Target, a phage head-tail adaptor from Cellulosilyticum: MRYIKFTLEQLVRVQDALGQWKESWEPIQDISVATSSKLYSTVTDDAVYRKYAPTGITMFKGFEKRGTYRILNNDITYEVQSFNTDSRITQLLLKEVVMSE

Starting binder, a nanobody (VHH): QVQLVESGGGLVQAGDSLRLSCAASGLTSSNVRMGWFRQAPGREREFVASINWRTGRTYGTDSVKGRFAISRDNAKNTMYLQMNSLKPEDTAVYYCAAREPDGYYGEYRYWGQGTQVTVSS

Here is the predicted structure of the unmutated complex.
């Protein structure tokens, strides 16, 4: 299993000069994540329901319970759909994101 | 009550260094993340660097990596921004800010008054 470096970013809110809250991705740190792909549908007579479901594992434990996160490098961006820090390693459910904006 | 007070700004020449300080009081959680933001005239406020208060881990934006270093002194509850090799484009009001766990994701609720940094060519 190969670990790759990603920048971990957290969605934060920052007030602008007019007092309006704006969302921004704050870089938190680099983390190492081993990613894999997993088909999560087994409907045998309907292949259209098979979906790519990227997962990850990492030794990083610093996810805030209510936090919203993404991980990215030069090649790919993943939203972190969920994280489970209950064991020695953190398990991640990921969603690949196309950065159109 | 939480208060953040910046100091150390001033007028300098390109290539000079400055160190900004942010004295913090009233923070009750070790899980706070503190950061420096800056705002140039006519531009949106932008992230510069941050530090996790508990772990000491830091991150700085790409435009300042290698030139700026964030640090802390836990005994004095003070965060620093060491700014080296300053360029005219670093001219801005620099704000320290903090976010604590408060039931909503990532709100930077506490802000200092800002300190002006002006870099002349």
């Amino acid at each position: 299993m190969r670990y790759i470096k990603f920048t971990l970013e957290q969605l934060v809110r920052v007030q602008d000069a007019l007092g309006q809250w704006k969302e921004s991705w704050e870089p938190i740190q680099d983390i190492s994540v081993a990613t894999s792909s997993k088909l999560y549908s087994t409907v045998t007579d309907d292949a259209v329901y098979r979906k790519y479901a990227p997962t990850g594992i990492t030794m990083f434990k610093g996810f805030e319970k209510r936090g919203t996160y993404r991980i990215l490098n030069n090649d790919i961006t993943y939203e972190v759909q969920s994280f489970n820090t209950d064991s020695r390693i953190t398990q991640l459910l990921l969603k690949e994101v196309v950065m159109s904006e | 009550q939480v208060q953040l007070v910046e100091s150390g700004g001033g007028l300098v020449q390109a290539g000079d260094s400055l160190r900004l300080s942010c004295a913090a009081s009233g923070l009750t959680s070790s899980n706070v993340r503190m950061g420096w933001f800056r705002q140039a005239p006519g531009r949106e406020r932008e992230f510069v660097a941050s530090i996790n208060w508990r772990t000491g881990r830091t991150y700085g934006t790409d435009s300042v990596k290698g030139r700026f270093a964030i640090s802390r002194d836990n005994a004095k509850n003070t965060m620093y921004l060491q700014m080296n090799s300053l360029k005219p484009e670093d001219t801005a009001v620099y704000y320290c800010a903090a976010r604590e766990p408060d039931g909503y994701y990532g709100e930077y609720r506490y802000w200092g008054q800002g300190t002006q940094v002006t870099v002349s060519s």

The site lies mainly on the target's strands, covering Thr7, Gln10 to Asp16, Trp21 and Glu26 to Asp30, with a loop from Glu64 to Arg66 alongside. Numbering runs sequentially along each chain and follows no antibody scheme.

In the starting design, the binder's CDR3 pairs its backbone with that of target Arg13 and reaches target Val12, Glu26 and Glu64 with its side chains. CDR2 covers the target from Glu26 to Gln29, and CDR1 touches target Ile28. In the binder's framework, Phe37 and Trp111 rest on target Val14, and Phe47 on target Glu26 and Pro27.

All structures and binding outcomes here are predicted, and none is measured. Each mutant is made from the working design, the best binder so far, and compared with it.

## R33P + Y104V + Y108W

The mutant R33P + Y104V + Y108W comes out far behind in the prediction. In the starting binder, Arg33 packs against target Ile28 and Tyr104 grazes target Arg13, while Tyr108 lies against target Val12 and Glu26 and hydrogen bonds to the latter. Tryptophan is bulkier and has no hydroxyl, which may spoil that fit. The mutant cannot be placed reliably, however, and the three effects cannot be separated.

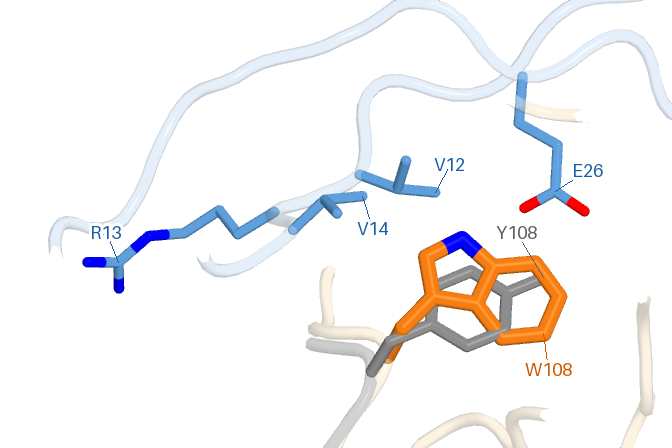
Y108W laid onto the earlier pose, with the old side chain gray, the new one orange, and target Val12, Arg13, Val14 and Glu26 blue. Throughout, dashed lines are the polar contacts of just the one model drawn; the text counts only contacts that most of the models share.

## R99P

With R99P, the modelled interface deteriorates sharply. Binder Arg99 forms salt bridges with target Glu26 and Glu64, hydrogen bonds to target Gln10 and leans on target Val12. Proline has neither the charge nor the reach for this, and it constrains the backbone, which probably explains why no convincing complex emerges.

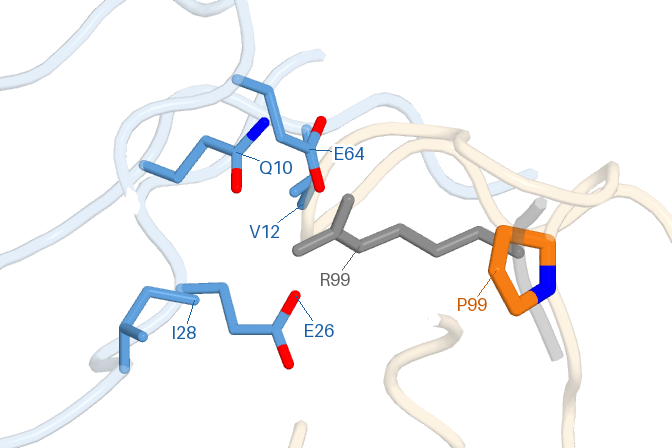
R99P laid onto the earlier pose, among target Gln10, Val12, Glu26 and Glu64.

## R57S + R99N + G106L

R57S + R99N + G106L is expected to be a much weaker binder, and its position on the target is uncertain. Beforehand, binder Arg57 hydrogen bonds to target Gln29, and binder Gly106 pairs with the backbone of target Arg13. A short, neutral asparagine cannot replace the salt bridges of binder Arg99, a plausible cause, though the other mutations may contribute.

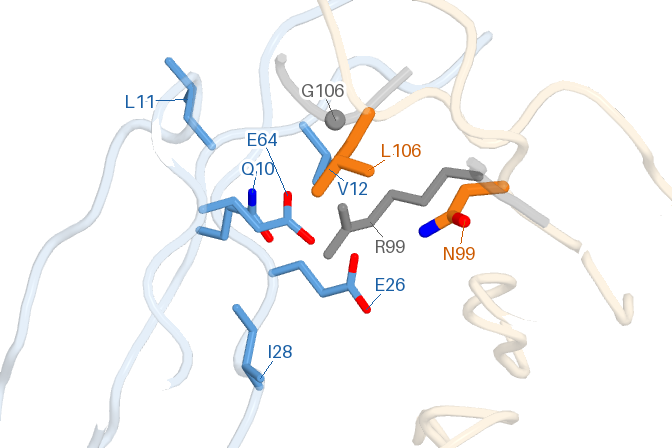
G106L and R99N near target Gln10, Val12, Glu26 and Glu64.

## R33H

R33H comes out behind in the prediction. Binder Arg33 lays its long side chain against target Ile28, whereas the histidine mutant has no dependable binding geometry. A shorter, stiffer and mostly uncharged side chain may be unable to cover the same surface.

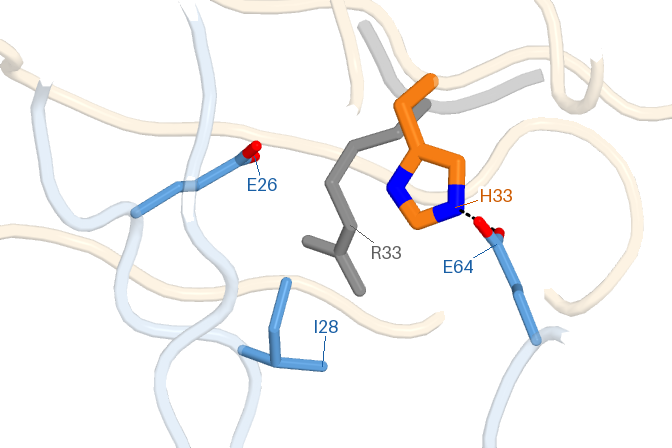
R33H beside target Glu26, Ile28 and Glu64.

## Y108K

The modelled interface deteriorates greatly under Y108K, leaving no trustworthy contacts to inspect. Binder Tyr108 offers both a ring to target Val12 and a hydrogen bond to target Glu26. Lysine could in principle pair with the glutamate, so the result suggests that opposite charge is no substitute for the ring's shape.

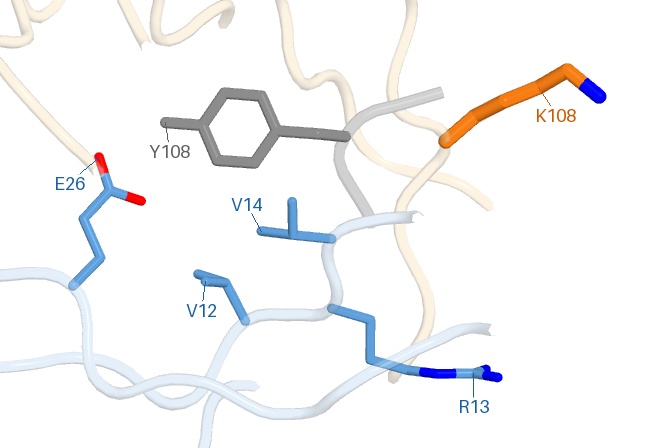
Y108K superimposed on the earlier pose, with target Val12, Arg13, Val14 and Glu26.

## R33N + R99L + Y105F

The prediction puts R33N + R99L + Y105F far behind, without settling on a binding mode. Asparagine shortens the binder side chain that meets target Ile28, and phenylalanine keeps the ring that lies against target Arg13 but drops its hydroxyl. Leucine at binder position 99 might suit target Val12, yet offers nothing to the two glutamates. That loss is a likely contributor, although it is not isolated here.

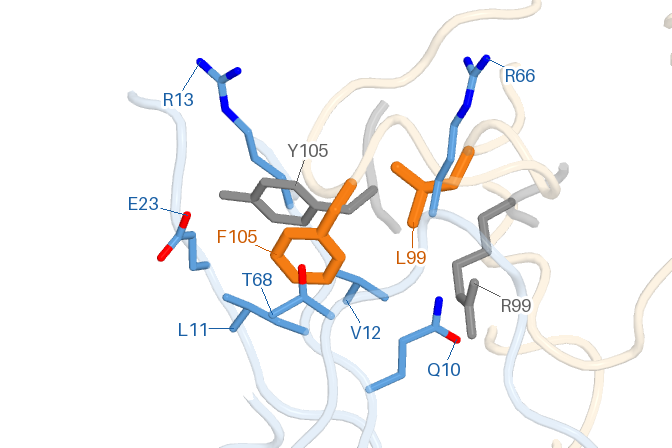
Y105F and R99L near target Gln10, Val12, Arg13 and Arg66.

## Y59L + Y104F + Y108F

Much weaker binding is expected from Y59L + Y104F + Y108F, whose placement is unresolved. Binder Tyr59 spreads over target Thr7, Pro27, Ile28 and Gln29, a patch that leucine may cover poorly. Phenylalanine at binder position 108 cannot make the side-chain hydrogen bond to target Glu26, while binder Tyr104 has little contact to lose. Which change matters most remains open.

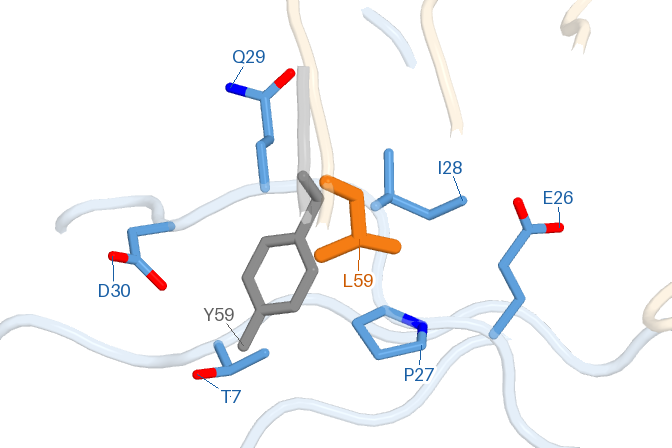
Y59L laid onto the earlier pose, facing target Thr7, Pro27, Ile28 and Gln29.

## S30D + R57T + P101F

The mutant S30D + R57T + P101F comes out far ahead in the prediction and becomes the working design. Binder Phe101 packs against target Glu64, where proline makes no steady contact. Binder Thr57 still touches target Gln29 but gives up the arginine's hydrogen bond, and binder position 30 has no lasting contact before or after. The added packing, or a CDR3 freed of proline, could explain the gain, but no single mutation can be credited.

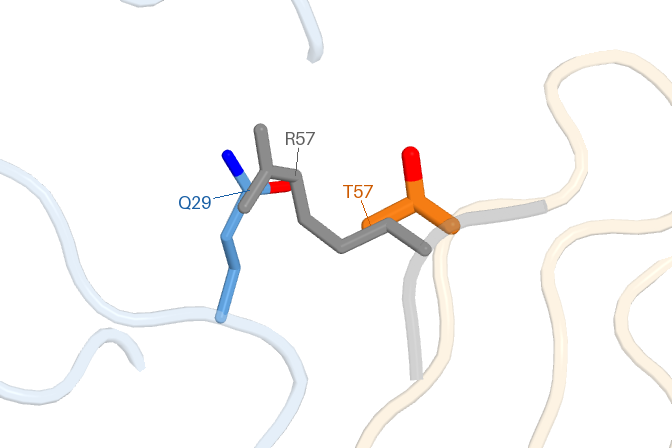
R57T next to target Gln29.

## Y108L

Y108L falls far behind the new working design in the prediction. Leucine remains hydrophobic, but it lacks the flat ring that meets target Val12 and the hydroxyl that suits target Glu26. No reliable complex results, which suggests that hydrophobicity alone is not enough here.

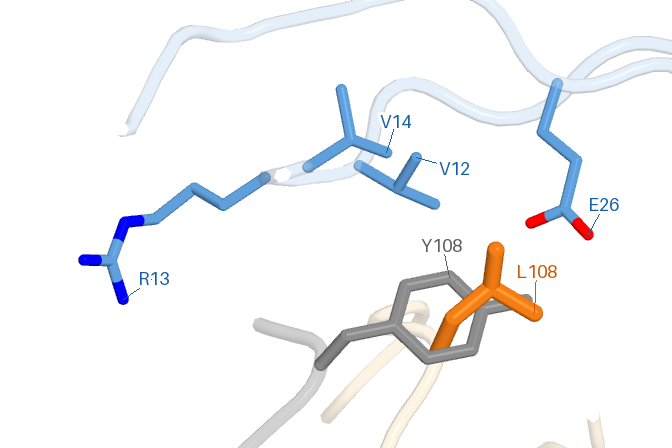
Y108L with target Val12, Arg13, Val14 and Glu26.

## D102V

With D102V, the modelled interface deteriorates severely, and the binder's placement becomes uncertain. In the working design, binder Asp102 sits against target Glu64 and Lys65, hydrogen bonding to the glutamate through its own backbone and to the lysine's backbone through its side chain. Valine removes a close approach of like charges, but also that side-chain bond. The polar contact appears to be worth more than the repulsion costs.

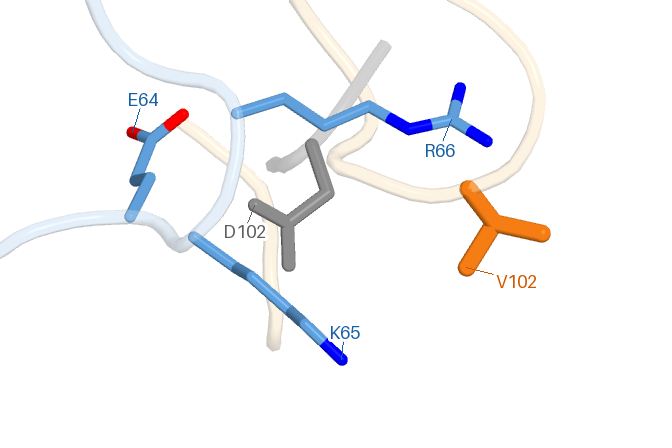
D102V superimposed on the earlier pose, by target Glu64, Lys65 and Arg66.

## Y59W + R99A + D102S

Y59W + R99A + D102S is expected to bind far more weakly, and yields no clear arrangement on the target. Tryptophan enlarges the ring lying over target Pro27 to Gln29, alanine removes the charge that bridges target Glu26 and Glu64, and serine may be too short to reach the backbone of target Lys65. Any of these could contribute.

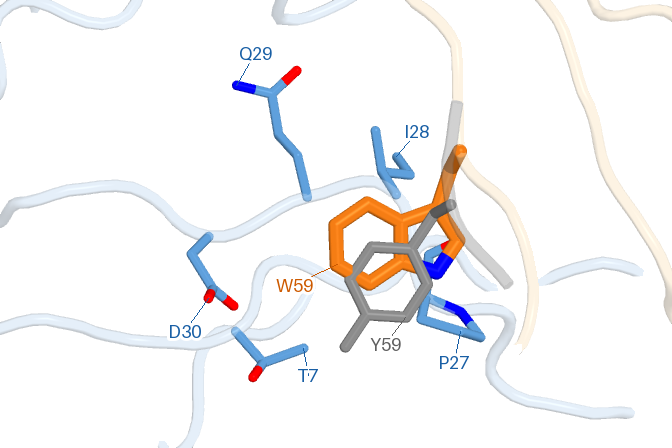
Y59W near target Thr7 and Pro27 to Asp30.

## F101L + Y104G + G106I

F101L + Y104G + G106I comes out about level in the prediction and is not carried forward. Binder Leu101 keeps the contact with target Glu64, and binder position 104 only brushes target Arg66 either way. Binder Ile106 preserves the backbone bond to target Arg13 and adds packing against that residue and target Val12. Meanwhile, binder Asp102 loses its contacts with target Glu64, so gains and losses may cancel.

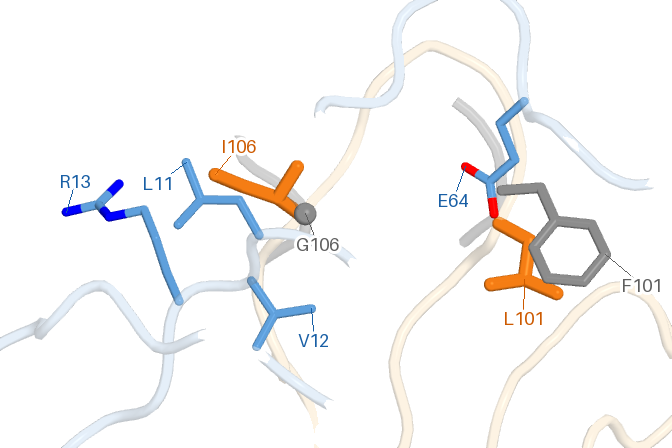
G106I and F101L with target Leu11, Val12, Arg13 and Glu64.

## S50V

S50V is expected to be a weaker binder. The hydroxyl of binder Ser50 hydrogen bonds to target Glu26, whereas valine only skims target Glu26 and Pro27. Binder Arg33 also loses its packing with target Ile28, and binder Phe47 with target Glu26. A new contact between binder Phe101 and target Gly62 apparently fails to make up for these losses.

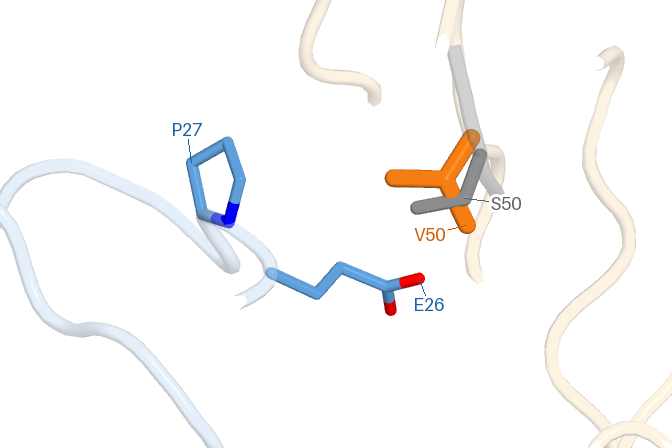
S50V beside target Glu26 and Pro27.

## T58S

With T58S, the modelled interface improves, and the mutation joins the working design. Threonine and serine both make only glancing contact with target Ile28, so the contacts do not explain the gain. Chemically, the binder keeps a hydroxyl and sheds a methyl group.

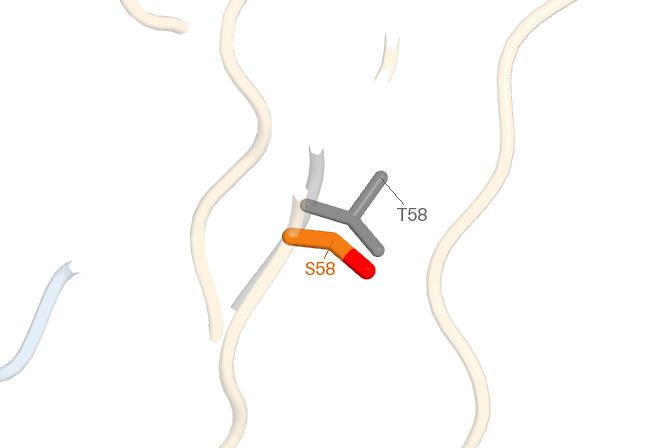
T58S, with no target residue close enough to be drawn.

## Y108D

Y108D lands far behind in the prediction, with no credible fit to the target. Aspartate removes the ring that covers target Val12 and would replace a hydrogen bond donor with a negative charge near target Glu26. Lost packing and repulsion probably act together.

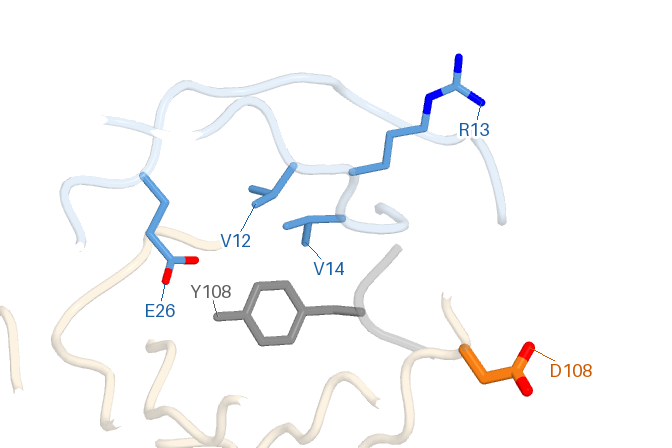
Y108D laid onto the earlier pose, near target Val12, Arg13, Val14 and Glu26.

## S50K + D102R + E107Y

The modelled interface deteriorates heavily with S50K + D102R + E107Y, and the new contacts cannot be read with confidence. Positive charges near target Glu26 and Glu64 look complementary, but these long side chains replace the short hydrogen bonding groups of binder Ser50 and Asp102 and may not fit. Replacing binder Glu107 could also disturb its packing against target Arg13 and Trp21.

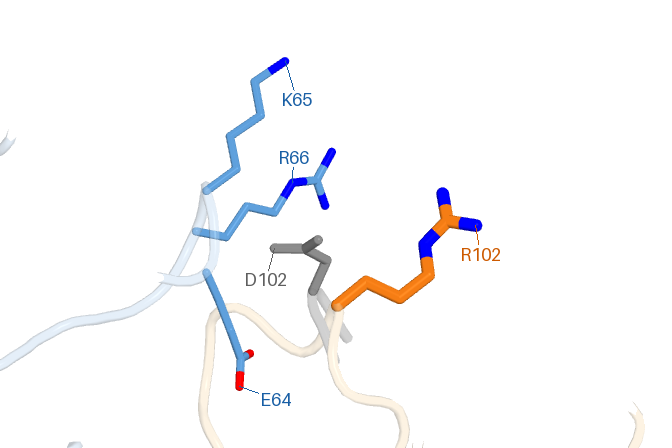
D102R laid onto the earlier pose, beside target Glu64, Lys65 and Arg66.

## S58I + R99H + G106M

A much weaker binder is expected from S58I + R99H + G106M, which finds no well-defined position. Histidine is unlikely to span target Glu26 and Glu64 as binder Arg99 does, in keeping with the other replacements there. Added bulk at binder position 58, near target Ile28, or at 106, against target Arg13, may also play a part.

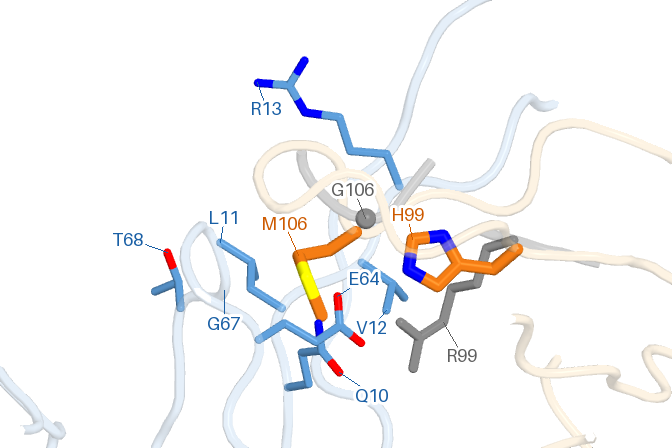
G106M and R99H superimposed on the earlier pose, with target Gln10, Val12, Arg13 and Glu64.

## F101V

F101V leaves the prediction essentially unchanged, and the working design keeps phenylalanine. Valine rests against target Glu64 as the larger residue does, so this contact does not seem to need an aromatic ring.

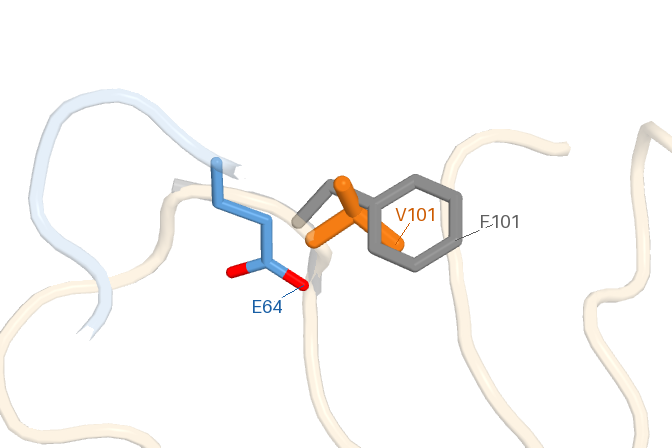
F101V next to target Glu64.

## S50R + Y59T + F101K

S50R + Y59T + F101K comes out far behind in the prediction and cannot be placed with any assurance. Arginine may crowd the space where binder Ser50 meets target Glu26, threonine offers much less surface to the patch around target Pro27, and lysine replaces a nonpolar contact with target Glu64. Their separate costs are unknown.

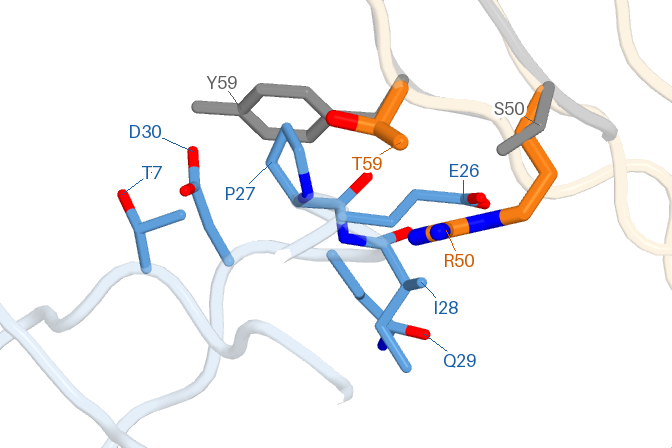
Y59T and S50R laid onto the earlier pose, facing target Thr7 and Glu26 to Asp30.

## The resulting design

The best design overall: QVQLVESGGGLVQAGDSLRLSCAASGLTSDNVRMGWFRQAPGREREFVASINWRTGTSYGTDSVKGRFAISRDNAKNTMYLQMNSLKPEDTAVYYCAAREFDGYYGEYRYWGQGTQVTVSS

It carries S30D + R57T + T58S + P101F and comes out far ahead of the starting design in the prediction. Its interface is modelled with moderate confidence.

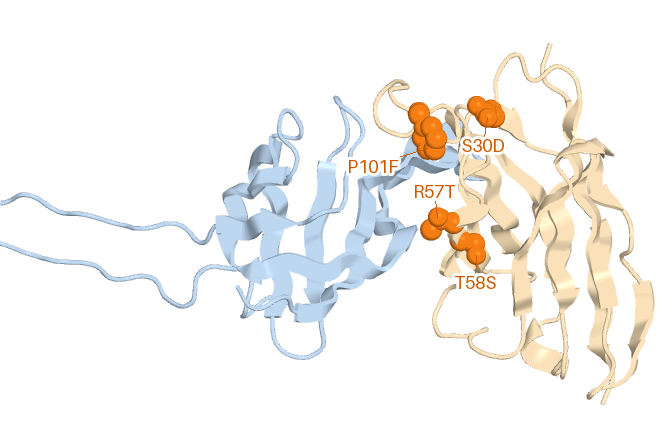
The whole final complex, with the target pale blue, the binder pale orange and the side chains that differ from the start as orange spheres.

The predictions favor a binder that pairs its CDR3 backbone with target Arg13 and surrounds target Glu26 with well-fitted polar partners. Binder Arg99 and Tyr108 have the clearest support: a long, positive side chain that bridges target Glu26 and Glu64, and a hydroxyl-bearing ring that meets target Val12 and Glu26. Binder position 50 does best with a small hydrogen bond donor, and 102 with an aspartate directed at the backbone of target Lys65. Arginine is preferred at binder position 33, where in the final model it forms a salt bridge with target Glu26 and hydrogen bonds to the backbone of target Ile28.

Around this core, binder Phe37, Phe47, Tyr59 and Trp111 supply aromatic packing, although none is tested alone. Binder position 101 accepts a nonpolar side chain as small as valine, 106 can hold isoleucine in at least one combination, and serine is favored over threonine at 58 for reasons the contacts do not reveal.

The predictions argue against replacing binder Arg99 or Tyr108, and against trading the short polar groups at binder positions 50 and 102 for nonpolar ones. They also give no support to adding long, positive side chains simply because a target glutamate is nearby.